How does a binder cover a greasy patch that has charged side chains scattered all around it? That was the problem posed by a bacterial microcompartment domain-containing protein from Clostridia, where strands and a neighbouring helix presented leucine, isoleucine, methionine and phenylalanine right beside acidic and basic groups.

The target had this sequence: MSYGAYGLVEVLGEANAVLVTDRMLKAADVEYVTQDTKCGGHALIFIGGSISAVTAAVESVKENPPCKVFQSAVISNPSQEMTDIVEMFRNR

The starting binder, and first lead, was this 116-residue nanobody: EVQLVESGGGLVQPGRSLTLSCAASGFPVSTKINGWYRQAPGKQRELVAAIYEWVAAYADSVKGRFTISRDNAKNSIYLQMNSLRPEDTALYYCAAYDPDRNVFYWGQGTQVTVSS

Computed backbone of the complex, before any changes:
């Protein structure tokens, strides 16, 4: 599957990951792609969708954050190489 | 200037190990999505392993044998390759993706040859 963009958001804890994911899914027409939680509790969440939808979703948790957001990024027009990386993360 | 330099390739017998290193300059690896790709003669380049923050993932063909890691203090990325097989023979490339600029940076590659 090919998205117009991926969004990445880092938070502390599974409860915060659920809150942030829910906010992003409600804010725009984006899909949950995958997440990973490291030892010690940080979660990194990936979403996918159109460039405008992903941008809106990520901005929705940055401008009025339900919890501290440690890092965020929007990867617009991902190359096949970048798509392969995210899909490899998804299929772990 | 942005640069990635791979090292550690060579000729090894099947079943042996190699560690590939990738030294980055001009940017911090800690803020990039990093990967190792390989290309065997006559084949398309394929993703072998990737790392971002603590998240690491591997191609099915190398799972359990290869480990990607990152040392932010040395600004370097590594690929530990164990139980090497002839089909692992390829030119191995280090790559870094900068999400702020939407750009991949590539090294020139290091050759790994596995044969009896």
């Amino acid at each position: 599957m090919s998205y117009g963009a991926y969004g990445l958001v880092e938070v502390l804890g599974e409860a915060n990951a659920v809150l942030v994911t829910d906010r992003m899914l409600k804010a725009a027409d984006v899909e949950y792609v995958t997440q990973d939680t490291k030892c010690g509790g940080h979660a990194l969440i990936f979403i996918g969708g159109s460039i405008s939808a992903v941008t809106a979703a990520v901005e929705s948790v940055k401008e009025n954050p339900p919890c501290k957001v440690f890092q965020s990024a929007v990867i617009s027009n991902p190359s096949q190489e970048m798509t392969d990386i995210v899909e490899m993360f998804r299929n772990r | 200037e942005v640069q990635l330099v791979e090292s550690g390739g060579g000729l090894v017998q099947p079943g042996r190990s190699l560690t590939l290193s990738c030294a980055a300059s001009g940017f911090p690896v800690s803020t990039k999505i990093n990967g190792w790709y390989r290309q065997a003669p006559g084949k398309q380049r394929e993703l072998v392993a990737a790392i971002y923050e603590w998240v690491a993932a591997y191609a099915d063909s190398v799972k359990g044998r290869f480990t990607i890691s990152r040392d932010n203090a040395k600004n370097s990325i590594y690929l530990q390759m164990n139980s090497l097989r002839p089909e692992d023979t390829a030119l191995y490339y280090c790559a870094a993706y900068d999400p702020d600029r939407n750009v991949f940076y590539w090294g020139q590659g290091t050759q790994v040859t596995v044969s009896s």

Every structure and every effect here came from computation, and none from measurement. Residues are numbered sequentially along each chain, with no antibody scheme.

We began in the binder's CDR2, where A57→V was predicted to weaken binding greatly. Valine lay against the target's M88, F89 and R92, just as alanine had, but nearby the binder's A50, Y52 and W54 lost their respective contacts with target F89, Q71 and L44. The extra bulk probably nudged the loop out of place.

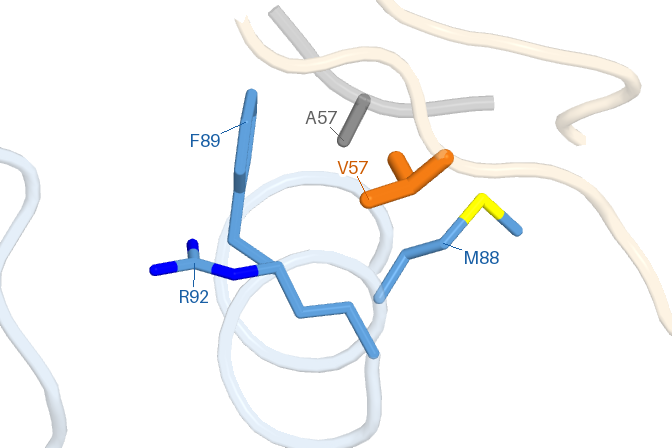
A57→V beside target M88, F89 and R92, with the old side chain gray, the new one orange and target residues blue. These views use one predicted model apiece and draw its polar contacts as dashes; only those that persist from model to model count as bonds in the text.

Our model suggested that W54→E hindered recognition of the target. Tryptophan had spread across target E10, D36, K38, H42, A43 and L44, with a hydrogen bond to D36, whereas glutamate only grazed target C39. A small acid seemed a poor substitute for a broad ring, especially among other acids.

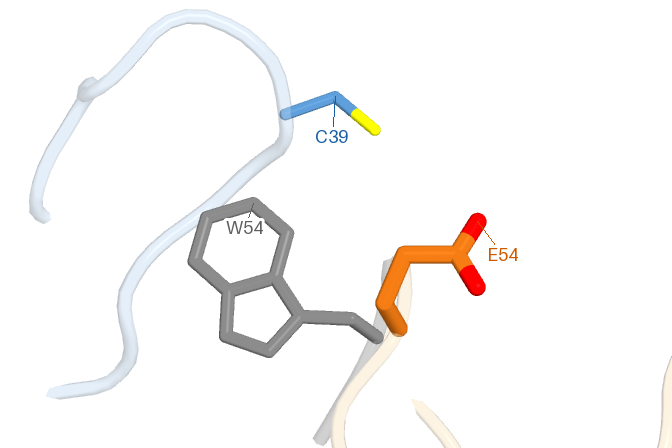
W54→E near target C39, with the old binder laid onto the new pose.

The N102→E change, in CDR3, was computed to help binding greatly. Glutamate kept asparagine's hydrogen bond to the backbone of target S76, and also bonded to the serine's side chain and rested against it. Its longer reach and hydrogen-accepting carboxylate may have made that possible. This mutant became the current lead.

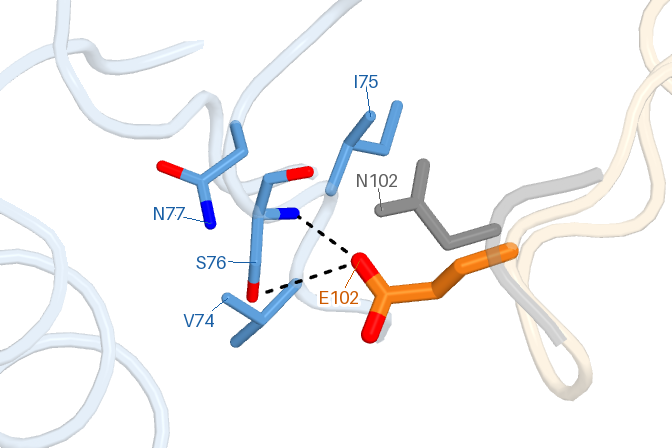
N102→E beside target V74, I75, S76 and N77.

With V55→R in place, the target was expected to be held far more weakly. Arginine kept valine's contacts with target D36, F89 and R92, adding a salt bridge to D36 and hydrogen bonds to T34 and the F89 backbone. But it also brought positive charge close to R92, a cost that may have outweighed those gains.

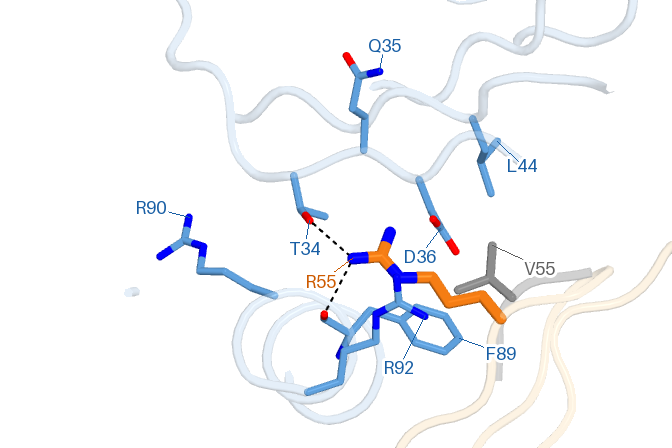
V55→R among target T34, D36, F89 and R92.

Further along CDR2, A59→L left predicted binding about as it was. Alanine had only brushed target M88, and the larger leucine did no more, so the lead stood.

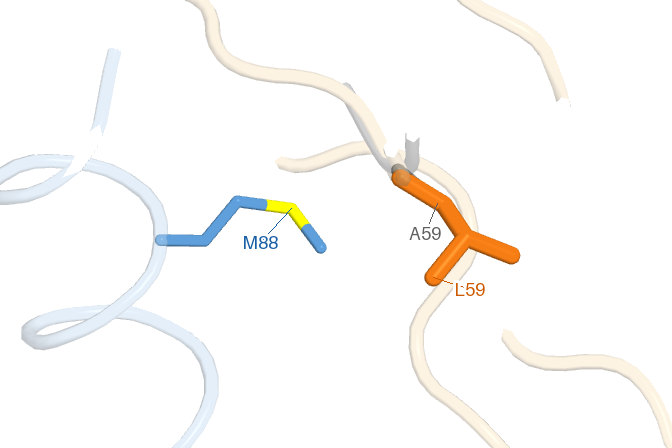
A59→L near target M88.

Next door, the modelling suggested that Y58→V hardly affected recognition. Ring or small branch, the side chain stayed at the fringe of target M88, apparently with little to lose.

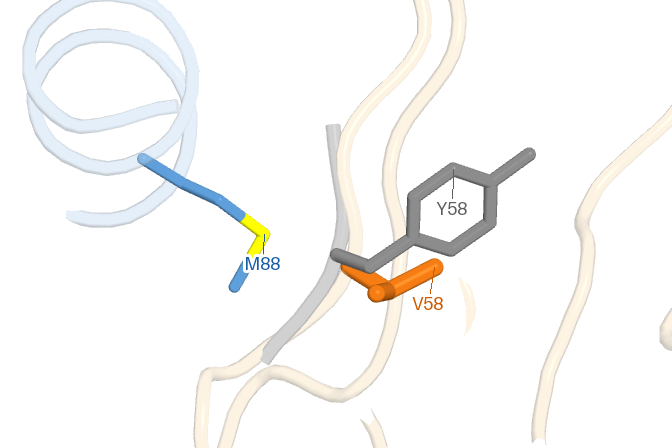
Y58→V near target M88.

The E102→T change hurt predicted binding badly. Glutamate's hydrogen bonds to target S76 disappeared, and threonine found no lasting contact with the target. It was polar, but presumably too short.

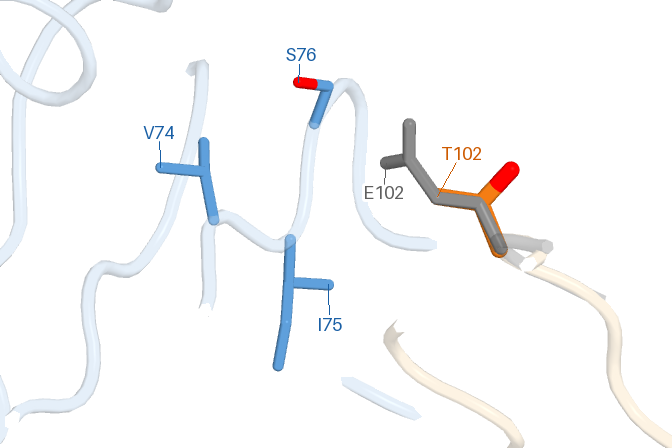
E102→T beside target V74, I75 and S76.

With E102→R, the expected hold on the target was also far weaker than the current lead's. Arginine still bonded to the side chain of target S76, but lost the backbone. Length alone seemed insufficient: arginine's side chain donates hydrogen bonds, whereas glutamate's accepts them. E102 stayed.

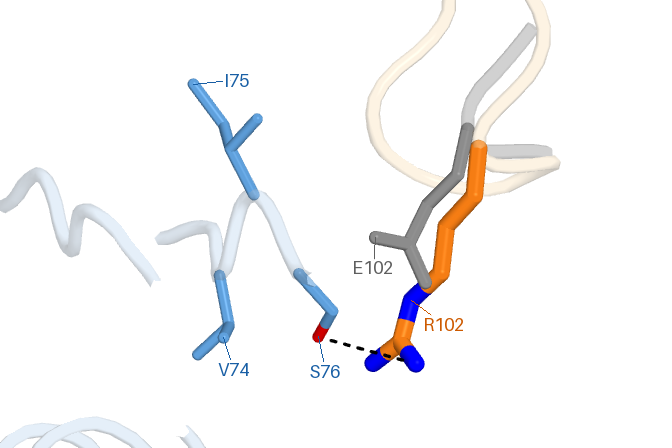
E102→R beside target V74, I75 and S76.

Back in CDR2, A57→L was predicted to weaken binding severely. Alanine had nestled against target M88, F89 and R92, but the leucine mutant could not be placed reliably, so its contacts were uncertain. Taken with the valine result, this suggested a shortage of room.

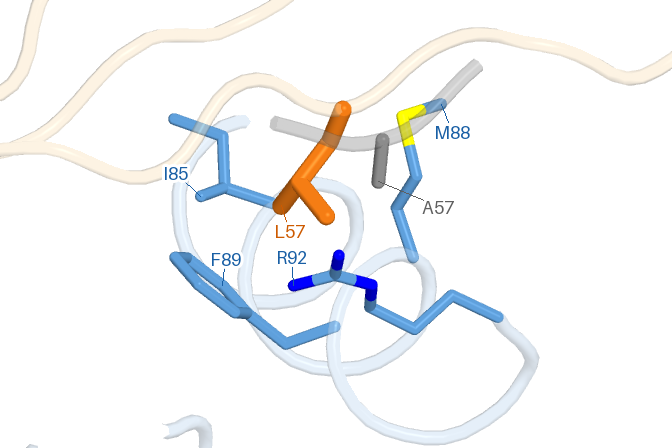
A57→L with target I85, M88, F89 and R92.

Our model suggested that E53→K enhanced recognition. The binder's glutamate had hydrogen-bonded to target Q71, but sat close to another negative charge, target E10. Lysine gave up that bond, lay against E10 and formed a salt bridge with it, plausibly turning repulsion into attraction. The current lead now carried K53 and E102.

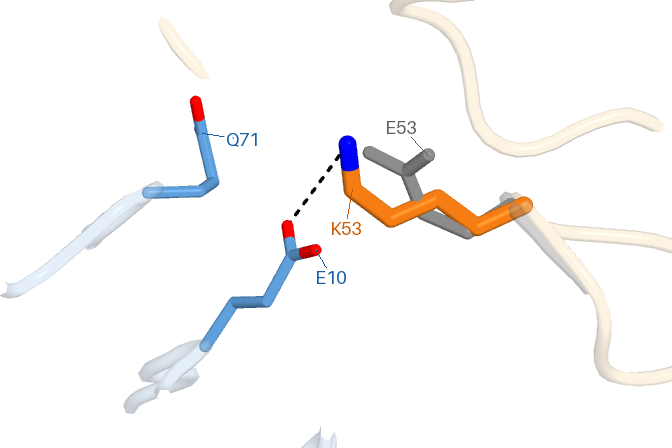
E53→K beside target E10 and Q71.

The Y58→I change was computed to be roughly neutral. Isoleucine, like tyrosine, merely skimmed target M88. The binder's W54 gained a hydrogen bond to the backbone of target D36, without evident benefit, and the change was not kept.

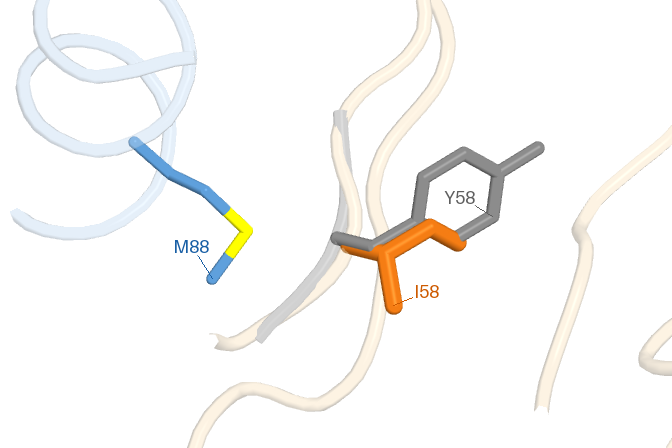
Y58→I near target M88.

With A50→Y, the target was predicted to be held much more weakly. Alanine had sat against target I85 and F89; tyrosine also reached M88 and bonded to the F89 backbone. Meanwhile, the binder's Y52 and A57 both lost touch with F89. The ring appeared to win its contacts by crowding out its neighbours.

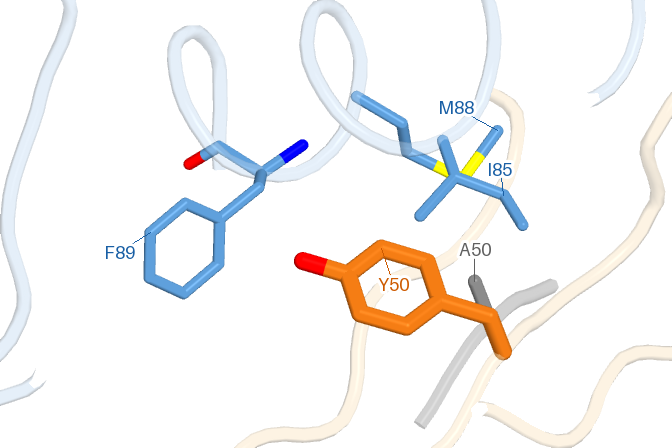
A50→Y against target I85, M88 and F89.

In CDR3, P99→L strengthened modelled binding. Proline had hovered at the edge of target Q71, A73 and V74, while leucine settled onto L8, A73 and I75 on the target's strands. It probably covered nonpolar surface that proline had left unused. L99 joined K53 and E102 in the current lead.

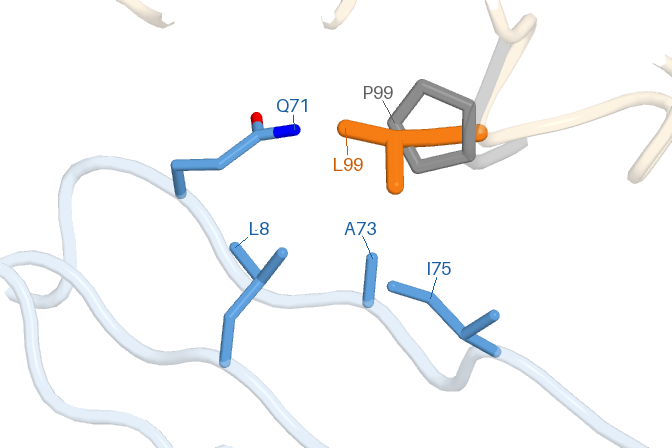
P99→L among target L8, Q71, A73 and I75.

The calculations suggested that Y52→W hindered recognition. Tryptophan kept tyrosine's contacts with target L8, L44 and F89, and added F46. Around it, binder K53 gained contacts with target L44 and Q71, while binder W54 lost target E10. That mixed exchange did not clearly explain the decline.

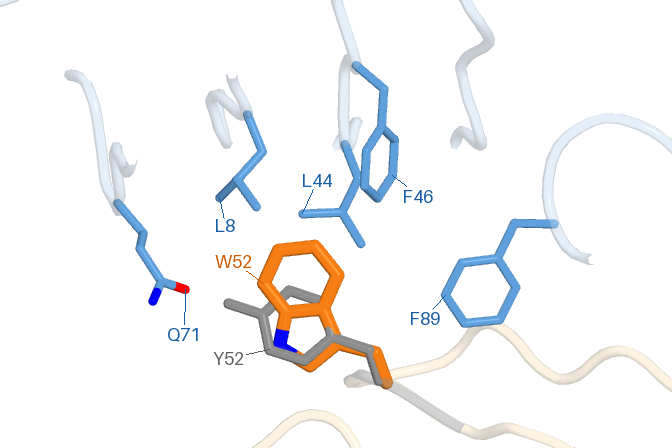
Y52→W among target L8, L44, F46, Q71 and F89.

The K53→Y change was predicted to hurt binding. The salt bridge to target E10 vanished, tyrosine scarcely reached E10 or Q71, and binder W54 slipped away from E10 too. Of acid, aromatic and base, the base had fared best here, consistent with charge pairing.

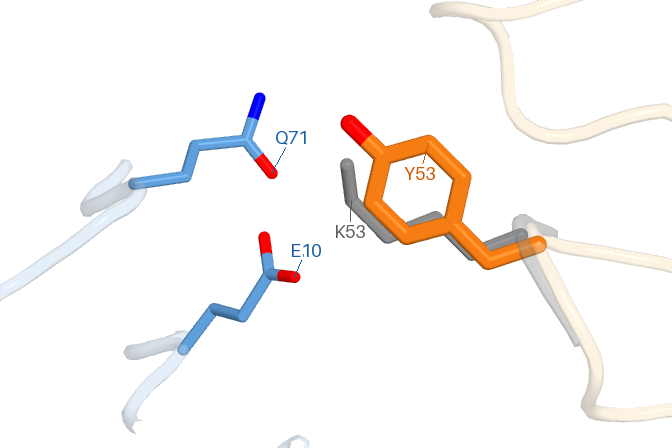
K53→Y beside target E10 and Q71.

With A56→Y, the target was expected to be held about equally tightly. Neither side chain did more than graze target F89 and R92, and binder W54 merely traded packing against target D36 for a bond to its backbone. The lead was unchanged.

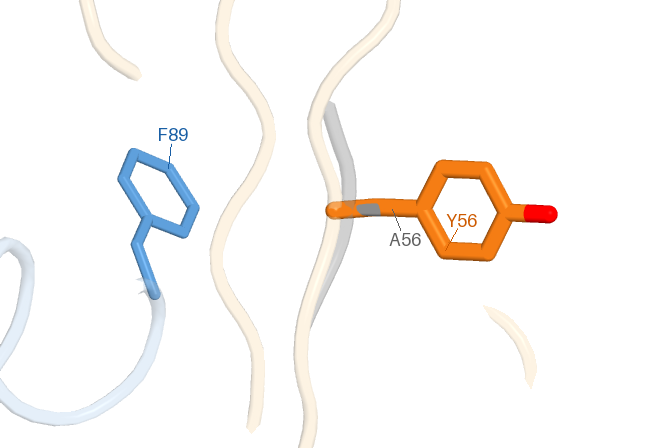
A56→Y near target F89.

A small trim in CDR2, I51→V, left computed binding much the same. Both residues had only a glancing contact with target F89, so the missing carbon probably mattered little. I51 stayed.

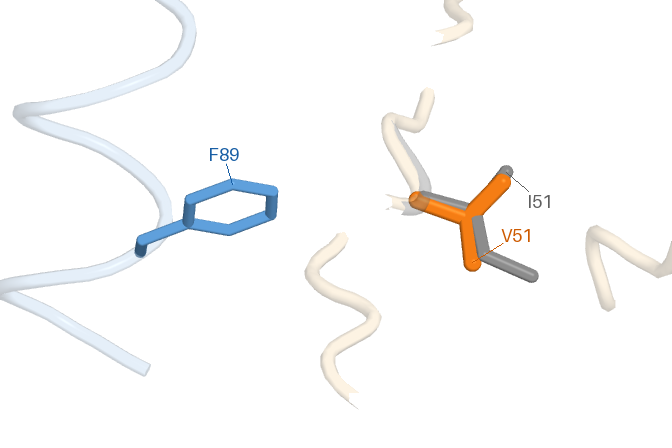
I51→V near target F89.

Our model suggested that V55→L made little difference to recognition. Leucine kept valine's contacts with target D36, F89 and R92 and also reached F46, but was not carried forward. This tolerance of a somewhat larger neutral residue fitted the idea that arginine's trouble had been its charge.

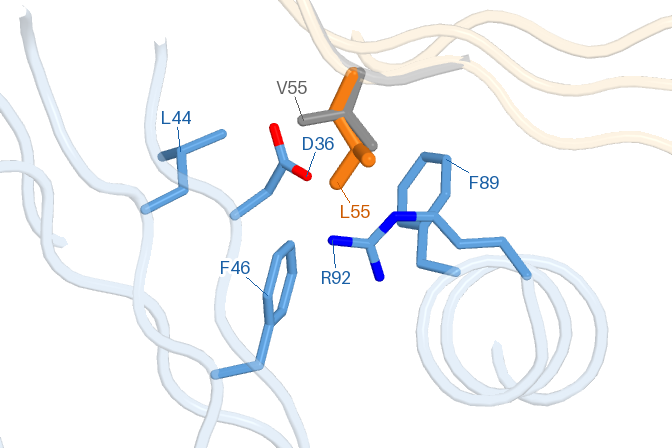
V55→L among target D36, L44, F46, F89 and R92.

The Y97→M change, in CDR3, hurt predicted binding greatly. Tyrosine had bridged I75 on a target strand and M82 on the helix; methionine held only M82. Binder E102 also lost its bond to the side chain of target S76, and binder W54 its packing against target D36. New bonds from binder Y52 and K53 to target Q71 did not compensate. The rigid ring may have braced the surrounding interface.

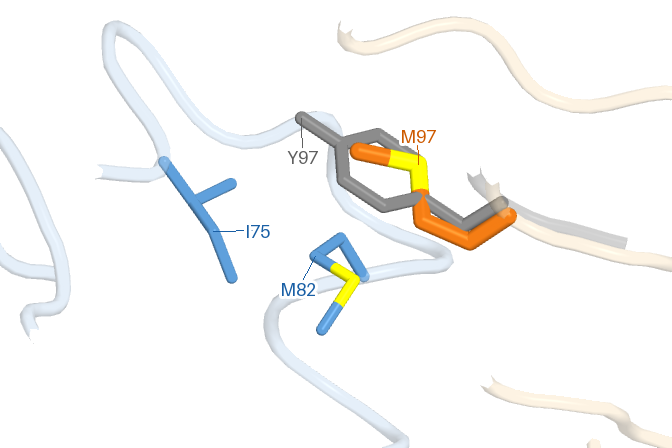
Y97→M beside target I75 and M82.

The best design of the series therefore carried E53→K, P99→L and N102→E. It was predicted to bind far better than the start, and its interface was modelled with confidence.

Its sequence was: EVQLVESGGGLVQPGRSLTLSCAASGFPVSTKINGWYRQAPGKQRELVAAIYKWVAAYADSVKGRFTISRDNAKNSIYLQMNSLRPEDTALYYCAAYDLDREVFYWGQGTQVTVSS

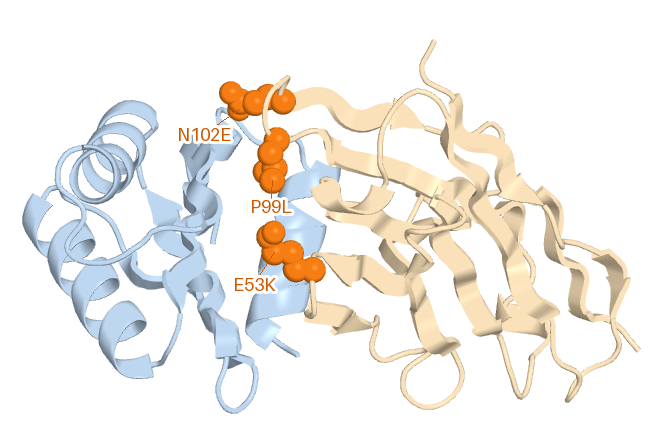
The whole final complex, with the target pale blue, the binder pale orange and the side chains that differ from the start as orange spheres.

So what did this target want from a binder? The predictions favored a nonpolar core with well-matched polar partners around it. Over the target's strands, that meant aromatic rings at binder Y52, W54 and Y97, and leucine at 99. It meant a positive residue at binder 53, facing target E10, and a long hydrogen-bond acceptor at 102, facing target S76. Against the helix, it meant small alanines at 50 and 57, with valine or leucine at 55. Binder I33, L47 and F104 also covered that helix, and Y37, R45 and W106 gathered around target E81, though none of these was varied.

The predictions argued against bulk at binder positions 50 and 57, arginine at 55 beside target R92, a larger ring at 52, and giving up the rings at 54 and 97. The changes tried at 51, 56, 58 and 59, on the margins, made little difference. And extra contacts were no guarantee of tighter predicted binding: each side chain had to be judged along with the charges it approached and the neighbours it displaced.